# Interface swaps in an antibody Fv against a DUF6911 protein

The starting design is an antibody Fv that sits across a largely helical face of a DUF6911 family protein from Enterobacterales. All structures and outcomes here are computed, not measured.

Target (possibly one domain of the protein): MMMHYELSRLCFGEKYVKIESPSLFNVIDFLNILKNRDGNVNIRIINGPDIGPERLSVEAEKGFYLLTLLEYDESESNVRFLWNKDSSSEESVMILGHYWPKRQLTKDFDLIIRIFKEFYYTGNVCTNVLS

Starting design: VH: QVQLTESGPGLVAPSQSLSITCTVSGFELDYYAVHWVRQPPGKGLEWLVVIFDEWLIAYNSALKSRLSISKDNSKSQVFLKMNSLQTDDTAMYYCARESSLDYWGQGTTLTVSS VL: DIELTQSPATLSVTPGDSVSLSCRASQSVNELLHWYQQKSHESPRLLIKYASESESGIPSRFSGSGSGTDFTLSINSVETEDFGMYFCQQNIGSPLTFGGGTKLEIK

Predicted structure:
């Protein structure tokens, strides 16, 4: 069954933009804005199951990217993140008004495209990628 | 600093094939989709095809049977082929970046004439 | 295919006049509507993206508005360098389509 999505972005210096039923080209176009701009891109499942993934988000500031997957289980929401176990840094980075440990962040834009592609085709992301 | 440049044969006989190349600089071809658009003399613009990667290509359905597209990221080049040319394929052929077509090449003229 | 209808086909104006160019879509394109200028013997140049966002380096006299099916490109105080063709384009649907253009010419 084909998933129904809503794609959105809010980037510094630009208006909020929302697209229902985006193409994967629309997704890639929005992600590329974050190579040079601070802001966020979100893709969420429209009218999907009450349990499971709902929204994949990327937030960007100064070349640091935070990926989050919002999902629901029986009674509550959960957020899955990237975890860089190899990072020894205790340093936190400001992303759009909030501090995040560097181990939850990436600078790898190719990884961001792969994760959004997976979500677009499957409605989920592998738990060994976002956990 | 973002540049796209088309190169092609100029003059081609009917029923032959067009092969044109878009060479890009100032951005990573790995991350940006490239479109081909044509413009017959004195007429409007017609979108042909877009490629992001081998797994993400979309063709204008009216032309799909005659078009193929590929790219080589290491050469920063996108390759367009169009088969079974007719005189009404005479046009300026452009490559452009992203779906907003934010950067265009200067174009290369194709004339299909016997 | 999503059709984009531009009107008028031709605008004849004197420099200093303000004008509005219309682009109407056959179905909603959300805000995925872009405007281009094309001067004689040149490639198109992106002016406005996503209905209302000015591209970098575009003079402030150019502005865009609209959403859904009805879009407007406005040029406040036309300058002699502005004469040429103007096209709109949508990219919500496949194929991507362009309007037929509006020619802006000197009166």
């Amino acid at each position: 069954m084909m998933m129904h999505y809503e794609l959105s972005r809010l980037c510094f210096g630009e208006k909020y933009v929302k697209i229902e039923s985006p193409s994967l080209f629309n997704v890639i176009d929005f992600l590329n804005i974050l190579k040079n701009r601070d802001g966020n891109v979100n893709i969420r499942i429209i009218n999907g199951p009450d349990i499971g993934p709902e929204r994949l988000s990327v937030e960007a500031e100064k070349g640091f990217y935070l990926l989050t997957l919002l999902e629901y289980d029986e009674s509550e929401s959960n957020v899955r993140f990237l975890w860089n176990k190899d990072s020894s840094s205790e340093e936190s980075v400001m992303i759009l008004g909030h501090y995040w440990p560097k181990r939850q962040l990436t600078k790898d834009f190719d990884l961001i495209i792969r994760i959004f592609k997976e979500f677009y085709y499957t409605g989920n992301v592998c738990t060994n990628v976002l956990s | 600093q973002v540049q796209l440049t088309e190169s092609g044969p100029g003059l081609v006989a009917p029923s032959q094939s067009l092969s044109i190349t878009c060479t890009v600089s100032g951005f990573e071809l790995d991350y940006y989709a490239v479109h081909w658009v044509r413009q017959p003399p004195g007429k409007g613009l017609e979108w042909l095809v877009v490629i992001f990667d081998e797994w993400l290509i979309a063709y204008n359905s009216a032309l799909k049977s005659r078009l193929s597209i590929s790219k080589d990221n290491s050469k920063s080049q996108v390759f367009l082929k169009m088969n079974s040319l007719q005189t009404d394929d005479t046009a300026m052929y452009y490559c452009a970046r992203e779906s907003s077509l934010d950067y265009w090449g200067q174009g290369t003229t194709l004339t299909v004439s016997s | 295919d999503i059709e984009l209808t531009q009107s008028p086909a031709t605008l004849s104006v004197t420099p200093g006049d303000s004008v509005s160019l219309s682009c109407r879509a056959s179905q909603s394109v959300n805000e995925l509507l872009h405007w281009y200028q094309q001067k004689s013997h040149e490639s198109p140049r992106l002016l406005i993206k996503y209905a209302s966002e000015s591209e970098s380096g575009i003079p402030s006299r150019f502005s865009g508005s609209g959403s859904g099916t009805d879009f407007t490109l406005s040029i406040n105080s036309v300058e002699t360098e502005d004469f040429g063709m103007y096209f709109c384009q949508q990219n919500i649907g496949s194929p991507l389509t362009f309007g037929g253009g509006t020619k802006l010419e000197i009166k």

Numbering is sequential along each chain. Binder residues are marked VH or VL, and unmarked residues are the target's.

VH covers the helices. VH Ala33, Val50, Leu56 and Ala58 gather around Phe25, while CDR-H3 meets Asp29. VL reaches the neighboring strands and loops, including Arg9, Lys15 and Ile19. Each trial is compared with the parent, the best design so far.

## 1. VH L56F

VH Leu56, in CDR-H2, rests against Leu24 and Phe25. Basically, L56F pushes predicted binding sharply downward. The variant has no reliable pose. Phenylalanine keeps the hydrophobic character, but its rigid ring may be too bulky here.

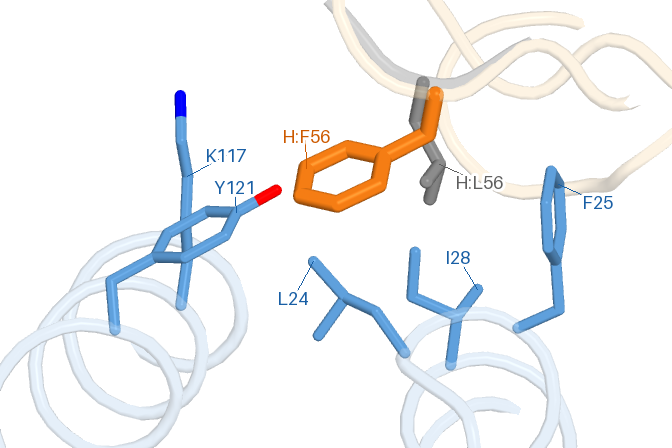
VH L56F near Leu24 and Phe25, with the old side chain gray, the new one orange and target residues blue. Throughout, dashed lines are the polar contacts of just the one model drawn; the description keeps to bonds found in a majority of the models.

## 2. VH S99R

VH Ser99, in CDR-H3, hydrogen-bonds to Asp29. With S99R, affinity is expected to decrease steeply. The complex cannot be placed with confidence. Arginine complements the charge of Asp29, but is probably too long for a site where serine already reaches the helix.

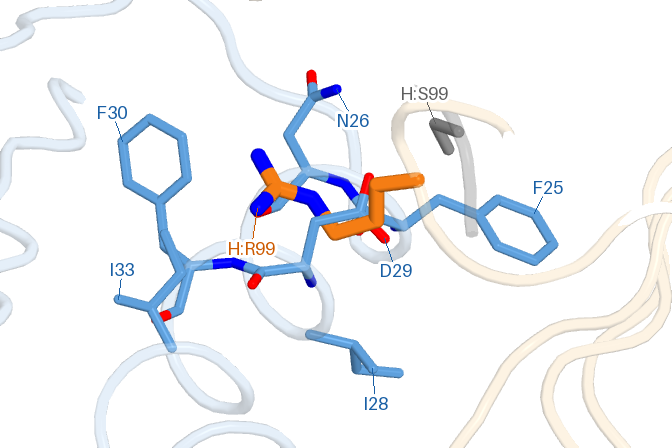
VH S99R near Phe25, Asn26 and Asp29.

## 3. VH Y31F and VL E31R

VH Tyr31 makes a backbone hydrogen bond to Asn32 and lies against Phe109, Asp110 and Ile113. VL Glu31 only grazes Tyr16 and Val17. The short version for this pair: much worse predicted binding. No dependable pose emerges. Either the lost hydroxyl or a new positive charge near Arg9 and Lys15 could be responsible.

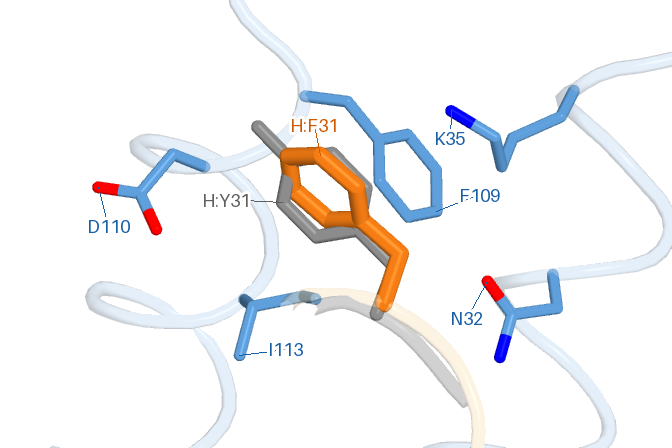
VH Y31F near Asn32, Phe109, Asp110 and Ile113.

## 4. VH Y32F and VL S52V

VH Tyr32 leans on Asn32 and Lys35, and VL Ser52 hydrogen-bonds to Lys15. Together, the swaps push modelled binding far downward, leaving the pose uncertain. Each removes a hydroxyl beside polar target residues, and valine cannot reproduce serine's side-chain hydrogen bonding. Their separate costs are unknown.

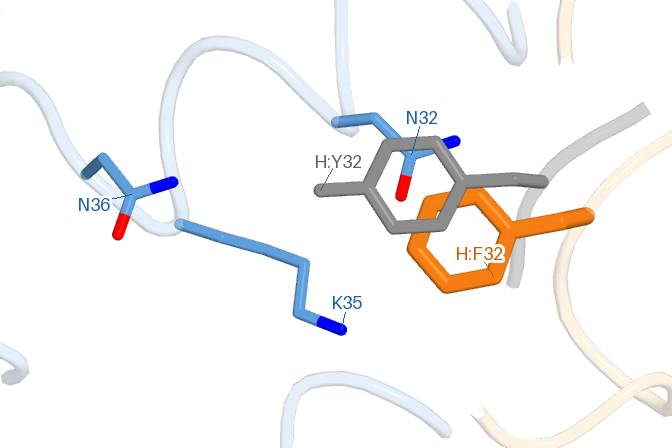
VH Y32F near Asn32, Lys35 and Asn36.

## 5. VH F52Y and VL L32R

VH Phe52 contacts Ile28 and Ile113, and VL Leu32 contacts Ile19. With both swaps, predicted affinity decreases greatly, and no convincing complex forms. Tyrosine lengthens an already large ring, while arginine puts a charge against a hydrophobic residue. Either might disturb the fit.

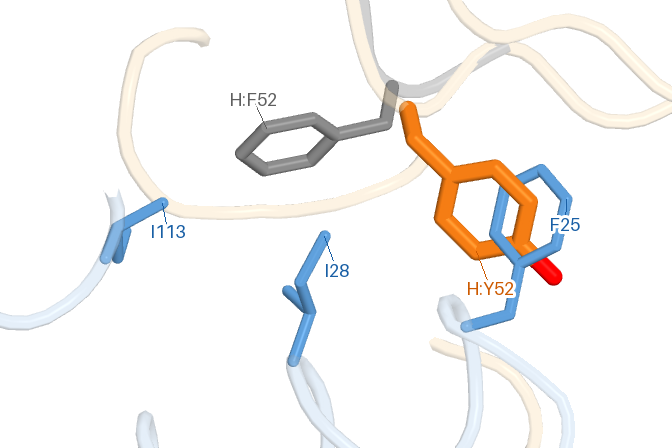
VH F52Y near Phe25, Ile28 and Ile113.

## 6. VH F52M

This trial changes only VH Phe52, the ring against Ile28 and Ile113. The short version for F52M: much weaker computed binding. The variant lacks a trustworthy pose, so contacts cannot explain the loss. Hydrophobic character alone appears insufficient at this position.

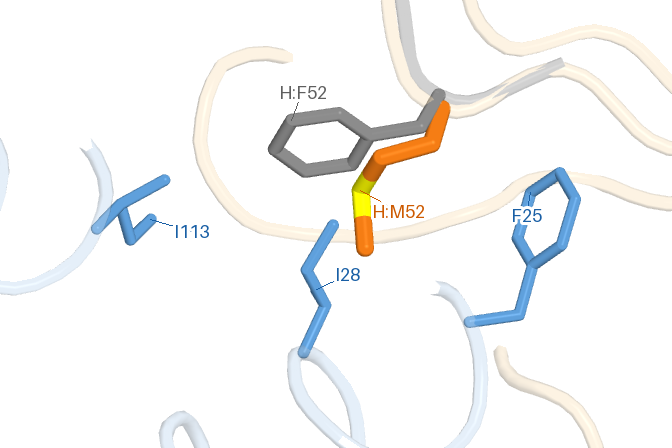
VH F52M near Phe25, Ile28 and Ile113.

## 7. VH Y32N and VH V50M

VH Tyr32 lies along Asn32 and Lys35, and VH Val50 touches Phe25. The pair drives predicted binding steeply downward, with no well-defined pose. Asparagine gives up the ring's broad surface, and methionine may crowd Phe25, but neither effect is isolated.

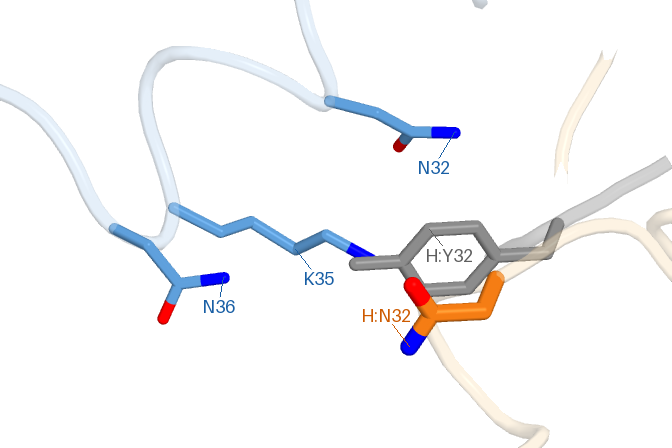
VH Y32N near Asn32, Lys35 and Asn36.

## 8. VH A33F and VL K49H

VH Ala33 touches Phe25, while the framework residue VL Lys49 has no consistent target contact. With these swaps, affinity is expected to fall a long way. The binder's placement becomes unreliable. A ring in the space of a methyl group plausibly clashes with the helix, although the histidine may also contribute.

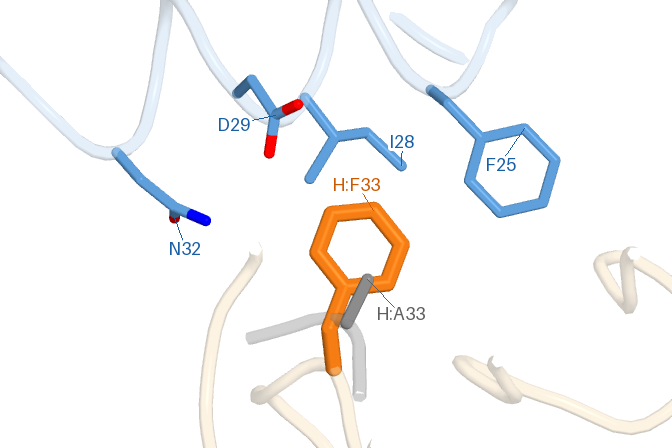
VH A33F near Phe25, Ile28 and Asp29.

## 9. VH W55R

VH Trp55, in CDR-H2, makes no lasting contact with the target. The short version for W55R: better predicted binding. VH Arg55 sits near Lys117, a like-charge pairing that would ordinarily be unfavorable, so the contacts do not explain the gain. The swap is carried forward into the new parent.

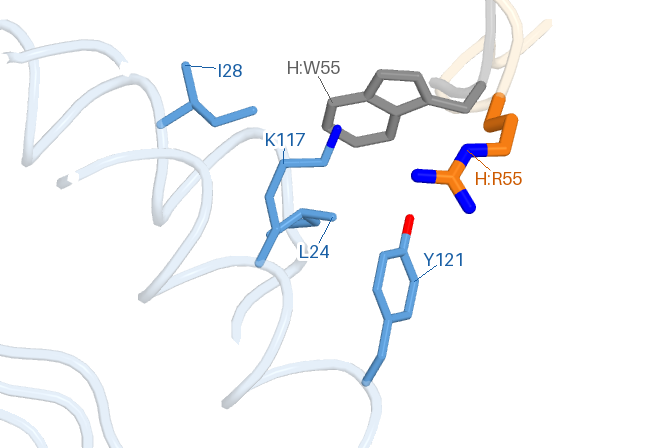
VH W55R near Leu24, Lys117 and Tyr121.

## 10. VL E53L

VL Glu53, in CDR-L2, forms a salt bridge with Arg9 but also presses against the like-charged Glu14. E53L pushes computed binding sharply downward. Leucine still touches Glu14, but the salt bridge is gone. Farther away, VH Tyr31 loses Ile113 and VH Ala58 loses Phe25. The attraction to Arg9 probably outweighs the repulsion from Glu14 and may help seat the whole Fv.

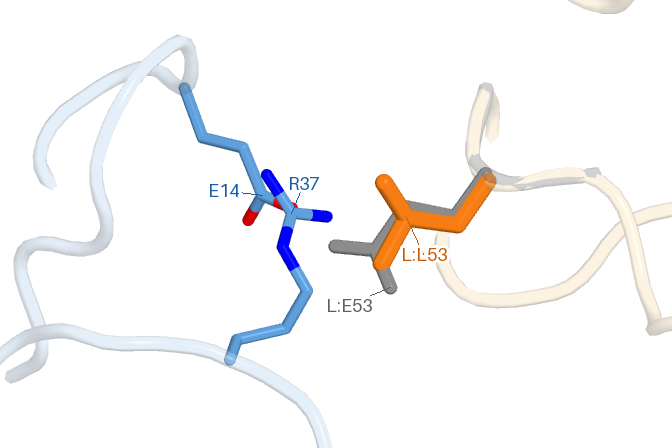
VL E53L near Glu14 and Arg37.

## 11. VH Y31N and VL Y50K

VH Tyr31 spans Asn32, Phe109, Asp110 and Ile113, and VL Tyr50 rests on Phe30. With both replaced, predicted affinity decreases markedly, and no credible pose remains. Both chains give up a ring that meets a target phenylalanine. The lost packing is a likely cause, though it cannot be assigned to one swap.

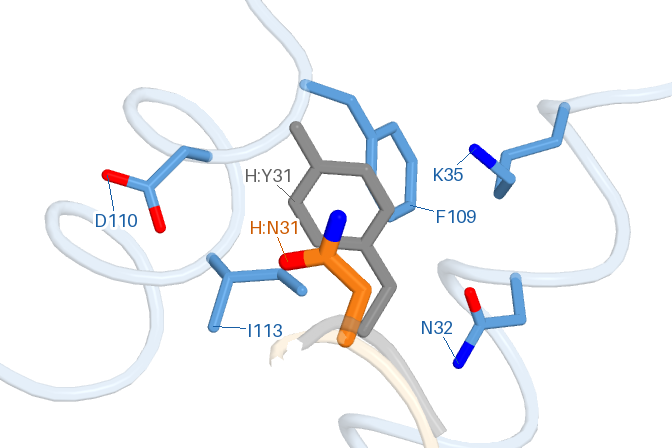
VH Y31N near Asn32, Phe109, Asp110 and Ile113.

## 12. VH S99N

In this parent, VH Ser99 hydrogen-bonds to Asp29 through both backbone and side chain. The short version for S99N: much worse modelled binding.

Asparagine keeps a side-chain bond to Asp29, bonds to the backbone of Phe25 and packs against both, but the pose shifts. VL Asn30 gains contact with Val17, VL Glu31 with Arg9 and VL Tyr50 with Asp29. Meanwhile, VH Tyr31 loses Asn32, Phe109 and Ile113. The larger side chain seems to gain local contacts at the cost of displacing CDR-H1.

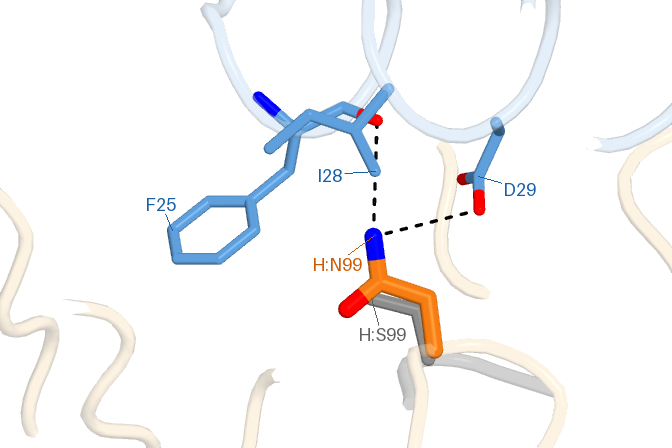
VH S99N near Phe25, Ile28 and Asp29.

## 13. VH F52Q and VH S99T

VH Phe52 sits against Ile28 and Ile113, and VH Ser99 hydrogen-bonds to Asp29. Together, these swaps push predicted binding upward.

VH Gln52 packs against Phe25 and Ile28 and hydrogen-bonds to Lys117, while VH Thr99 preserves serine's bonds to Asp29. VH Glu28 gains a salt bridge with Lys35, VH Tyr31 reaches Lys35, and VH Glu98 meets Asp29. VH Tyr31 loses Ile113, and VH Ala33 loses Phe25.

Glutamine may suit this border between hydrophobic and charged surface because it offers a polar tip that methionine lacks. Threonine keeps the hydroxyl with little added bulk. Neither can be credited alone, and both are carried forward.

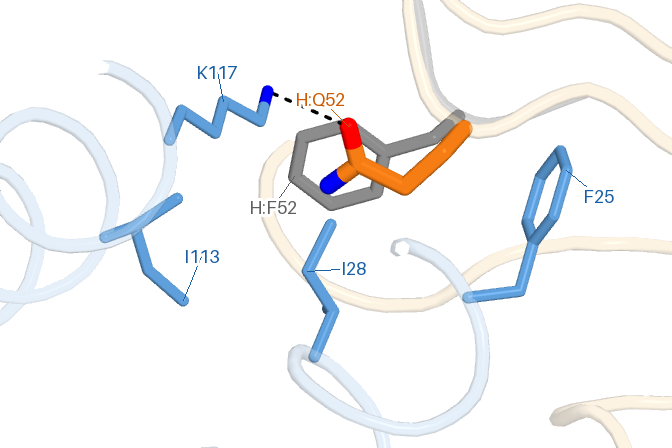
VH F52Q near Phe25, Ile28, Ile113 and Lys117.

## 14. VH L56S

VH Leu56 still covers Leu24 and Phe25. With L56S, affinity is expected to decrease. Serine keeps contact with Phe25 but loses Leu24, and VH Ala58 also comes away from Phe25. Alongside the larger loss with phenylalanine, this suggests that the site suits a medium-sized aliphatic side chain. The parent is retained.

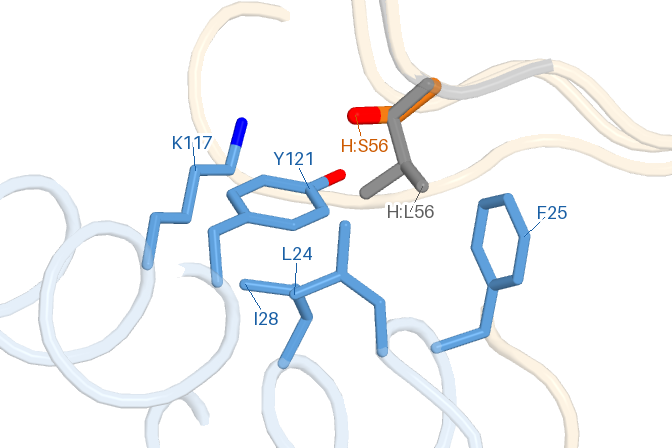
VH L56S near Leu24 and Phe25.

## The final design

The best design comes from trial 13 and carries VH F52Q, W55R and S99T. It has a confidently modelled interface and is predicted to bind far better than the starting design.

Final design: VH: QVQLTESGPGLVAPSQSLSITCTVSGFELDYYAVHWVRQPPGKGLEWLVVIQDERLIAYNSALKSRLSISKDNSKSQVFLKMNSLQTDDTAMYYCARETSLDYWGQGTTLTVSS VL: DIELTQSPATLSVTPGDSVSLSCRASQSVNELLHWYQQKSHESPRLLIKYASESESGIPSRFSGSGSGTDFTLSINSVETEDFGMYFCQQNIGSPLTFGGGTKLEIK

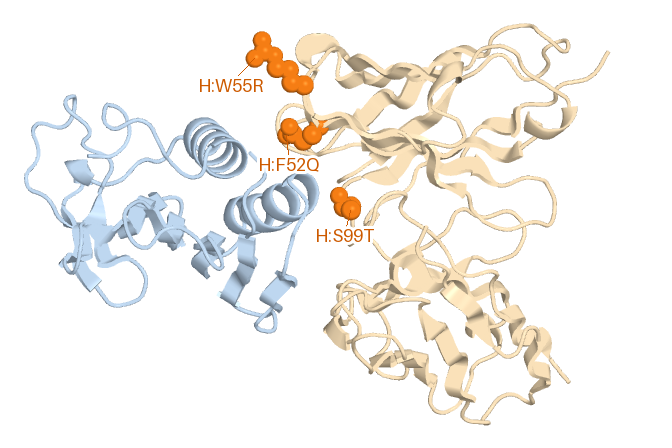
The final complex, with the target pale blue, the binder pale orange and the side chains changed from the start as orange spheres.

## What this target wants from a binder

The predictions favor closely fitted hydrophobic cover over Leu24 and Phe25, supplied by VH Leu56 with the compact VH Val50 and Ala58. At Asp29, they favor a small hydroxyl side chain at VH position 99. They also favor keeping VH Tyr31, VH Tyr32, VL Leu32 and VL Tyr50 against the target, although these were changed only in pairs.

Around that core, the best model matches the target's charges. VL Glu53 pairs with Arg9, the best-supported salt bridge. VH Gln52 and Asp53 meet Lys117, VH Glu28 meets Lys35, VL Glu31 and Ser52 meet Lys15, and VL Lys49 meets Glu14. Arginine is preferred to tryptophan at VH position 55, for reasons that remain unclear.

The predictions disfavor extra bulk around Phe25 and Asp29, serine at VH position 56, methionine at VH position 52, and giving up the Arg9 salt bridge to relieve a nearby like charge.